Q: A tyrosine lies among the strands of this binding site, with small polar side chains for company. The protein is a DUF3862 domain-containing protein from Eubacteriaceae, possibly just one domain of it, and the binder is a nanobody.

Target: MTKAQYDKITNGMTYDQVKQIIGSDGSKLSESTYKDAQGNTVNVQIFYWQGNGSSDSNANITFQGNTVASKSSYGLK

Starting nanobody: EVQLQASGGGFVQPGGSLRLSCAASGASLDNGLIGWFRQAPGKEREFVSAIEWDDGGIHYYADSVKGRFTISRDNSKNTVYLQMNSLRAEDTATYYCAWSRISPNFFAFRYWGQGTQVTVSS

Predicted starting complex, target first:
Amino acid sequence: MTKAQYDKITNGMTYDQVKQIIGSDGSKLSESTYKDAQGNTVNVQIFYWQGNGSSDSNANITFQGNTVASKSSYGLK
Amino acid sequence: EVQLQASGGGFVQPGGSLRLSCAASGASLDNGLIGWFRQAPGKEREFVSAIEWDDGGIHYYADSVKGRFTISRDNSKNTVYLQMNSLRAEDTATYYCAWSRISPNFFAFRYWGQGTQVTVSS
Repeated sequence: MTKAQYDKITNGMTYDQVKQIIGSDGSKLSESTYKDAQGNTVNVQIFYWQGNGSSDSNANITFQGNTVASKSSYGLK
Repeated sequence: EVQLQASGGGFVQPGGSLRLSCAASGASLDNGLIGWFRQAPGKEREFVSAIEWDDGGIHYYADSVKGRFTISRDNSKNTVYLQMNSLRAEDTATYYCAWSRISPNFFAFRYWGQGTQVTVSS
């Protein structure tokens, strides 16, 4: 994943939209559920992508309700 | 700064077992996540397993290793272990351990150990 690709990813995107931007699947780190304030079950998934910087560069994207909720990165170029 | 040393790789036949160790030093591991990643030649590095360092912490497994690999920790030795059972040729890779602080501004694996080679020969 490049910094330009990372910067295009915004809250509300689906996994498939994110995959289309990056051009590859992420590596799933976590899948869990929680109850929201209305009692609905919300799926939470966290995915890892290797970055294009050093071999240690990477990004993590969190999906809630099958859409992007947050993102973080290290060393992207 | 966290320093990590991965060890325990080797040659094994399919169906065999290996135990990897990730020894950590240099700073407190509190509020941290230690993960195992692997990279085969020509492939991107992928997630294998992780453990939250704090008591009651969650264990994480990639779908491809669930039921075969077990992650654990020994806080007295600042060490995380990956027990790999029922090894397959597809598990052949260089294995890396990494650490991330679990916080809004540090949720990315910033500290990495040297790799240890696991080879599952057919």

How do they meet?

A: All structures and binding effects here come from computation, not laboratory measurement. Numbering runs sequentially along each chain, without an antibody scheme. In the nanobody's framework, F37 rests on target Y48, F47 on L29 and Y60 on S30, while R45 and D63 form salt bridges with target D56 and K28. Its CDR3 loop, where all the edits fall, contacts the strands through F107, F109 and R110. Each round is compared with the incumbent, the best design so far.

Q: How is binding affected by F to K at position 109?

A: Negatively, the prediction says. Binder F109 packs against target L29 and hydrogen-bonds through its backbone to N58. With lysine, no reliable pose emerges, perhaps because a charge sits poorly beside leucine.

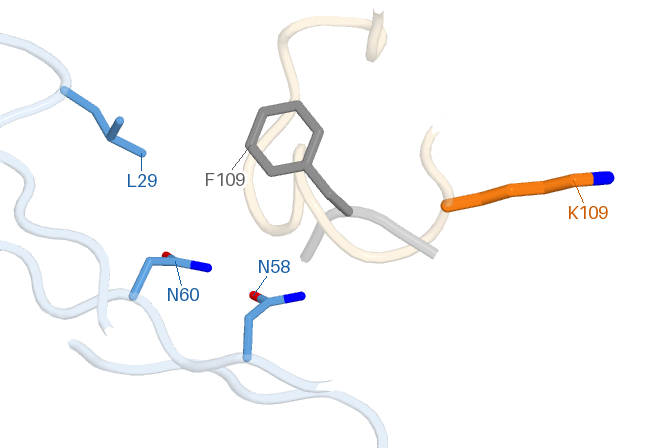
F to K at position 109 near target L29, N58 and N60, with the old side chain gray, the new orange and the target blue. Dashes in these pictures mark polar contacts in a single prediction; only those that persist from model to model count as bonds in the text.

Q: Would A to D at position 108 with R to D at position 110 beat the incumbent?

A: Probably not; it is predicted to fall short. Binder A108 grazes target N60 and S72, and R110 lies against Y74. The doubly acidic variant has no dependable placement, and the edits' effects can't be separated.

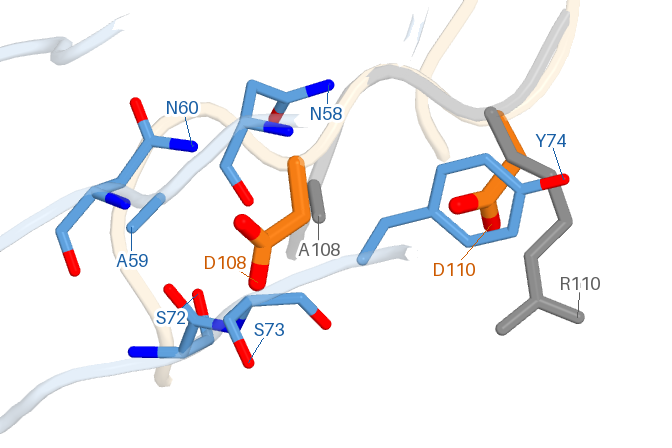
A to D at position 108 and R to D at position 110, overlaid on the earlier pose near target N60, S72 and Y74.

Q: Is F to N at position 109 with R to F at position 110 enhancing, neutral or detrimental?

A: Detrimental, as modelled. The original pair covers target L29 and Y74, while the new pair leaves the docking uncertain. A ring at 110 evidently doesn't compensate for removing one at 109.

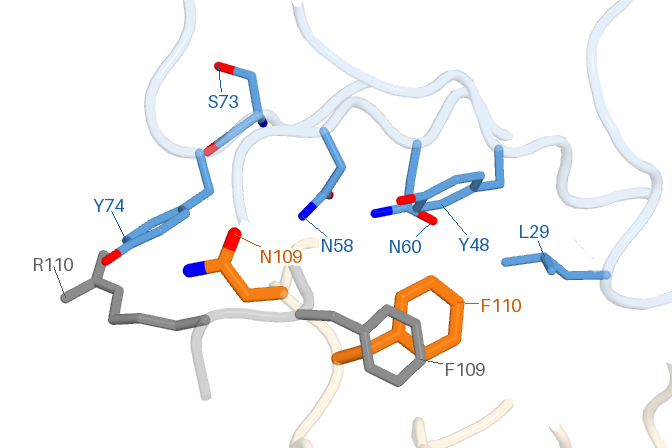
F to N at position 109 and R to F at position 110, near target L29, N58 and Y74.

Q: Would I regret ordering R to S at position 110?

A: Probably; predicted binding gets worse. Arginine's long side chain leans on target Y74, whereas the serine variant finds no convincing pose. That contact alone may not explain the drop.

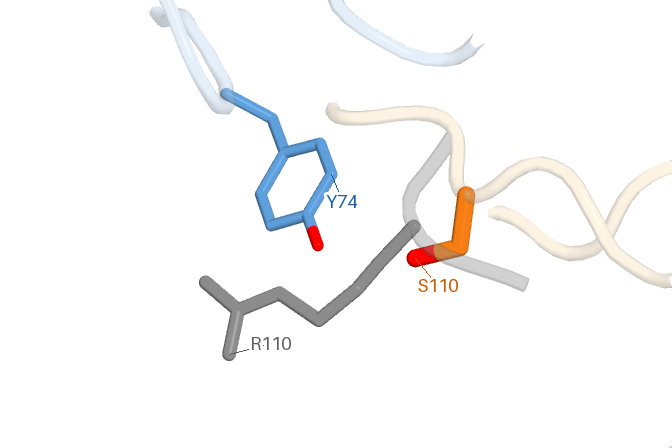
R to S at position 110, overlaid on the earlier pose beside target Y74.

Q: What does R to D at position 110 do by itself?

A: It lowers predicted binding. The pose holding binder R110 against target Y74 becomes unreliable, so this charge reversal is a setback even without the edit at 108.

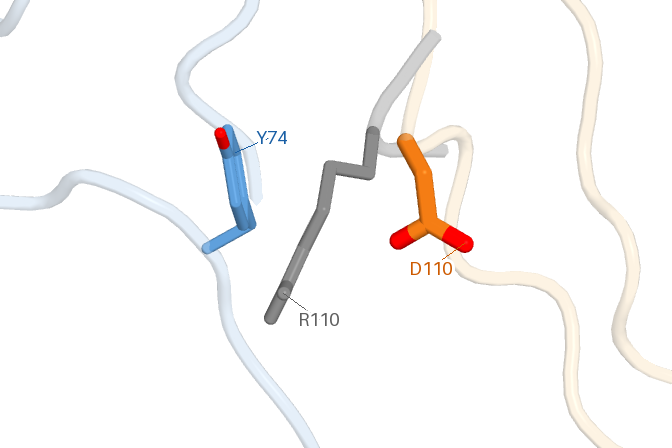
R to D at position 110, beside target Y74.

Q: If built, would F to L at position 109 with R to P at position 110 outdo the incumbent?

A: Probably not; it is expected to trail. Neither the contact with target L29 nor that with Y74 can be confidently placed. Leucine offers less surface and proline restricts the backbone, so either could be responsible.

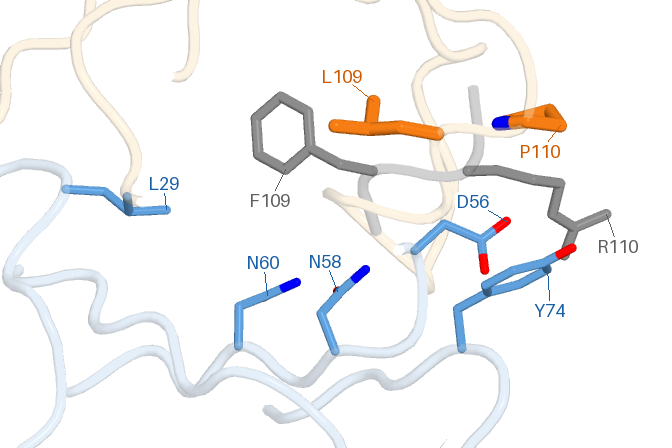
F to L at position 109 and R to P at position 110, near target L29, N58 and Y74.

Q: How would you classify F to W at position 109?

A: Enhancing, by prediction. Binder W109 keeps the packing on target L29 and the backbone bond to N58, adds packing on Y48 and N58, and hydrogen-bonds to N60. Indole's broad face and NH donor plausibly suit this partly greasy, partly polar patch. This becomes the incumbent.

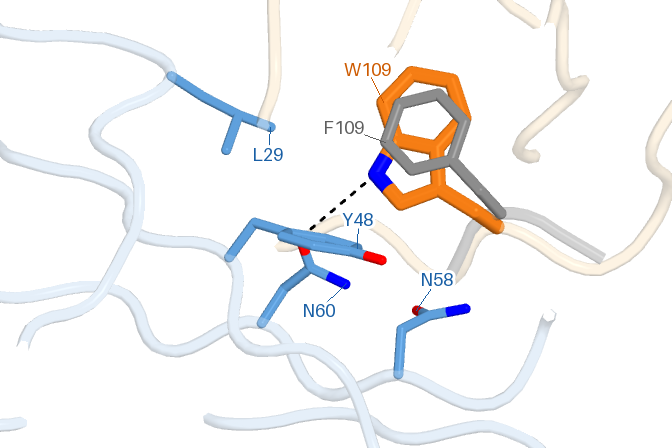
F to W at position 109, among target L29, Y48, N58 and N60.

Q: Would I regret N to T at position 105 with R to M at position 110?

A: Probably; modelled binding gets much worse. Binder N105 makes a backbone bond to target S70, and R110 contacts Y74. The variant has no trustworthy pose, and neither edit is isolated.

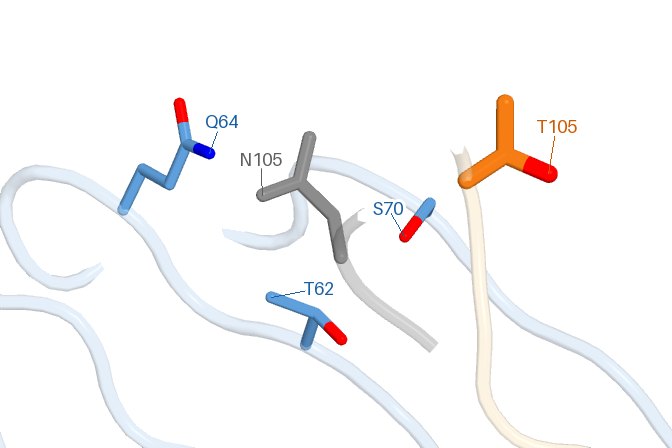
N to T at position 105, overlaid on the earlier pose near target T62, Q64 and S70.

Q: How does binding respond to F to L at both positions 106 and 107?

A: Positively, in the prediction. Binder L107 retains the packing on target I46 and N60 and the backbone bonds to N60 and S72, while position 106 eases from packing on S72 to brushing it. The contacts don't explain the gain, but both leucines carry forward.

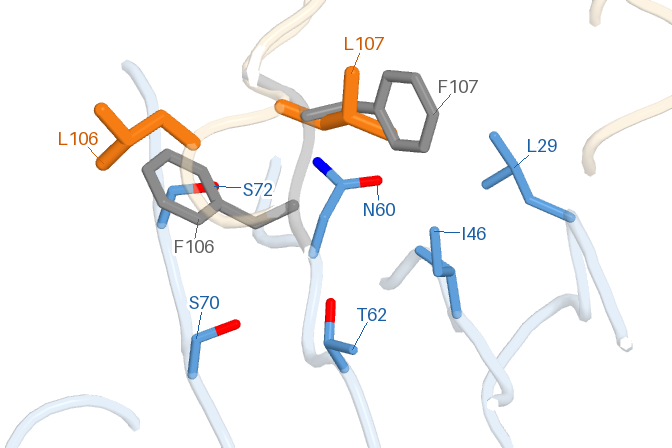
F to L at positions 106 and 107, near target I46, N60 and S72.

Q: Would L to F at position 106 with W to F at position 109 beat the incumbent?

A: Probably not; it is predicted to fall far short. Binder F106 regains target S72, but position 109 gives up Y48, the N58 packing and the N60 bond, and L107 loses its packing on I46 and N60. New contacts elsewhere, including binder Q39 to target Q50, apparently don't compensate.

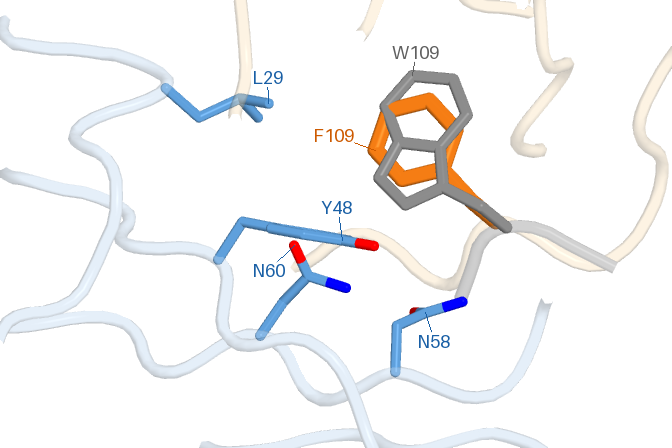
W to F at position 109, among target L29, Y48, N58 and N60.

Q: Enhancing, neutral or detrimental: W to Y at position 109?

A: Strongly detrimental, as computed. Tryptophan's contacts with target L29, Y48, N58 and N60 give way to an unresolved pose. Tyrosine is also an aromatic donor, so the ring's shape and the donor's placement seem to matter.

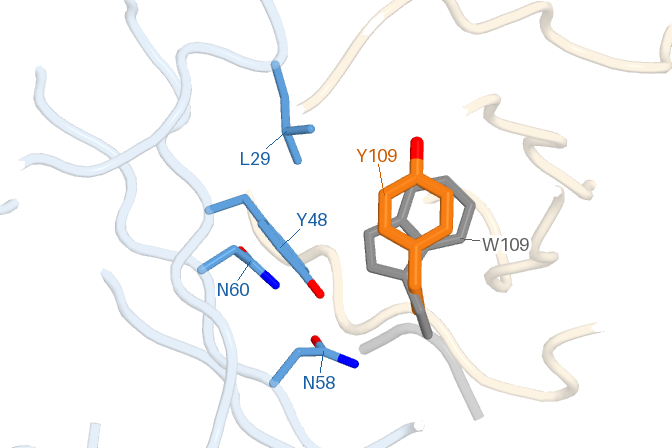
W to Y at position 109, among target L29, Y48, N58 and N60.

Q: Is P to G at position 104 with L to F at position 106 an order I'd regret?

A: Probably; expected binding declines. Binder P104 skims target T62 and S70, glycine holds no steady contact, and F106 only brushes K71 and S72. Binder N105 gains T62 and L107 gains L29, but a floppier loop may cost more.

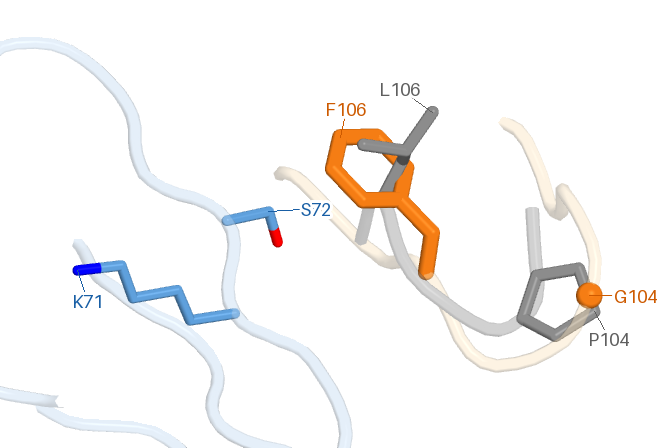
P to G at position 104 and L to F at position 106, with target K71 and S72.

Q: How is binding affected by P to Y at position 104 with W to T at position 109?

A: Very negatively, by prediction. No credible pose remains. Proline's contact with target T62 and S70 is light, so losing tryptophan's reach from L29 to N60 is the likelier cause, though that isn't isolated.

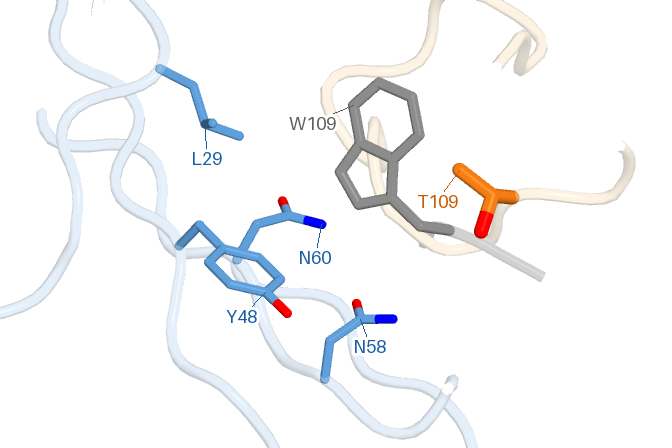
W to T at position 109, among target L29, Y48, N58 and N60.

Q: Could L to N at position 106 with W to N at position 109 overtake the incumbent?

A: Probably not; it is modelled far behind, with no settled docking. Binder L106 merely grazes target S72, but W109 packs on L29 and Y48, and a small amide presumably can't supply that surface.

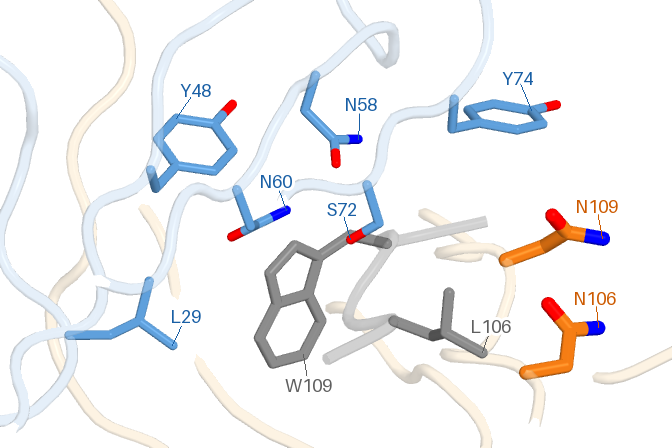
L to N at position 106 and W to N at position 109, overlaid on the earlier pose near target L29, Y48 and S72.

Q: How do you class L to F at position 107 with A to T at position 108?

A: As enhancing predicted affinity. Binder F107 keeps target I46 and the backbone bonds to N60 and S72, though not the N60 packing. Position 108 trades packing on S73 for a hydrogen bond to S72, a natural fit for threonine's hydroxyl. Binder L106 also settles onto S70 and K71, and N105 bonds to T62. The pair shares the credit and carries forward.

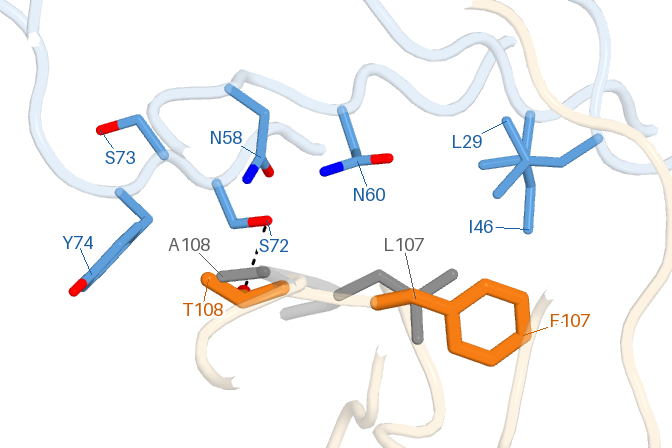
L to F at position 107 and A to T at position 108, near target I46, N60, S72 and S73.

Q: Would I regret L to Y at position 106?

A: Probably; predicted binding drops sharply. Binder L106 now nestles against target N60, S70, K71 and S72, whereas tyrosine only skims I46, T62 and S70. The ring may be too bulky to seat there.

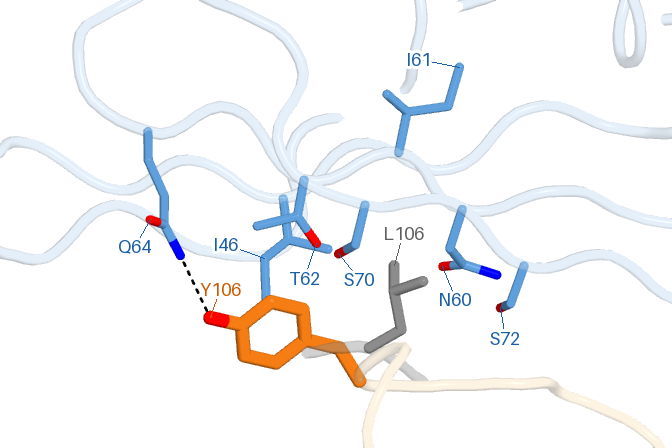
L to Y at position 106, near target I46, N60, T62, S70 and S72.

Q: What happens to binding with W to L at position 109?

A: It is predicted to suffer badly. Tryptophan packs on target L29 and Y48 and bonds to N58 and N60, but leucine yields no reliable pose. Hydrophobicity alone appears insufficient.

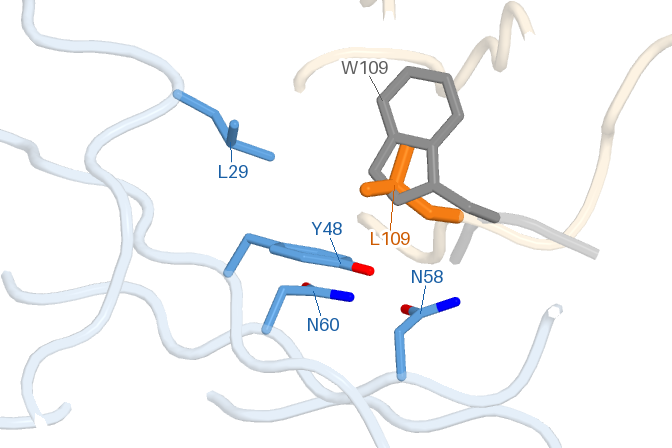
W to L at position 109, among target L29, Y48, N58 and N60.

Q: Would L to Y at position 106 with T to W at position 108 beat the incumbent?

A: Probably not; it is expected to lag far behind. Binder Y106 keeps only target S72, and W108 swaps the S72 bond for one to the backbone of S73. The tyrosine is costly alone, so we learn only that tryptophan doesn't rescue it.

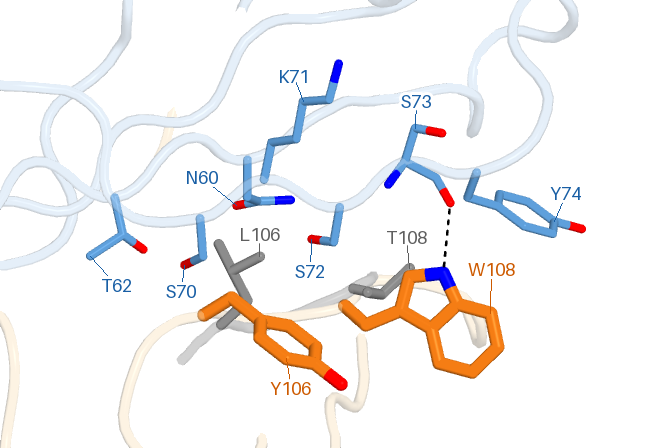
L to Y at position 106 and T to W at position 108, near target S70, K71, S72 and S73.

Q: Is R to G at position 110 enhancing, neutral or detrimental?

A: Neutral, as modelled, so the incumbent stays. Packing on target Y74 dwindles to a faint touch without evident cost. The improved loop may depend less on arginine, or glycine may be a special case.

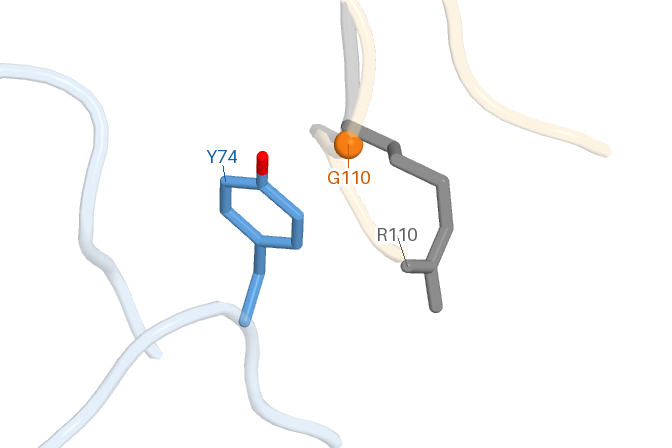
R to G at position 110, beside target Y74.

Q: Which design comes out best?

A: The one carrying F to L at position 106, A to T at position 108 and F to W at position 109, with 107 back to phenylalanine. It is predicted to bind far better than the start, with moderate confidence in the interface.

Final nanobody: EVQLQASGGGFVQPGGSLRLSCAASGASLDNGLIGWFRQAPGKEREFVSAIEWDDGGIHYYADSVKGRFTISRDNSKNTVYLQMNSLRAEDTATYYCAWSRISPNLFTWRYWGQGTQVTVSS

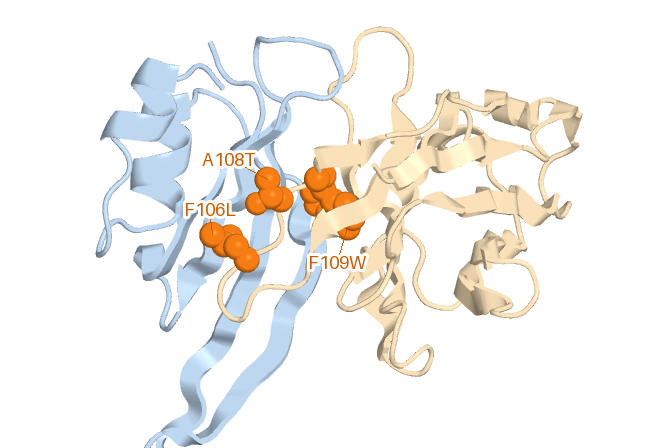
The final complex, with the target pale blue, the binder pale orange and side chains that differ from the start as orange spheres.

Q: What does this target want from a binder?

A: The predictions favor tryptophan at binder position 109 most clearly, covering target L29 and Y48 while bonding to N60. They also favor leucine at 106 against S70 to S72, a hydrophobic residue at 107 on I46, and, alongside F107, a small hydroxyl-bearing residue at 108 for S72. Loop backbone bonds to N58, N60, T62 and S72 support these, as do the unedited framework residues F37, R45, F47, Y60 and W112.

They disfavor replacing that tryptophan, even with tyrosine, and putting tyrosine at 106. Binder P104 and N105 seem worth keeping, though neither is edited alone. Arginine is the cautious choice at 110, where serine and aspartate hurt the starting design but glycine is tolerated in the final one.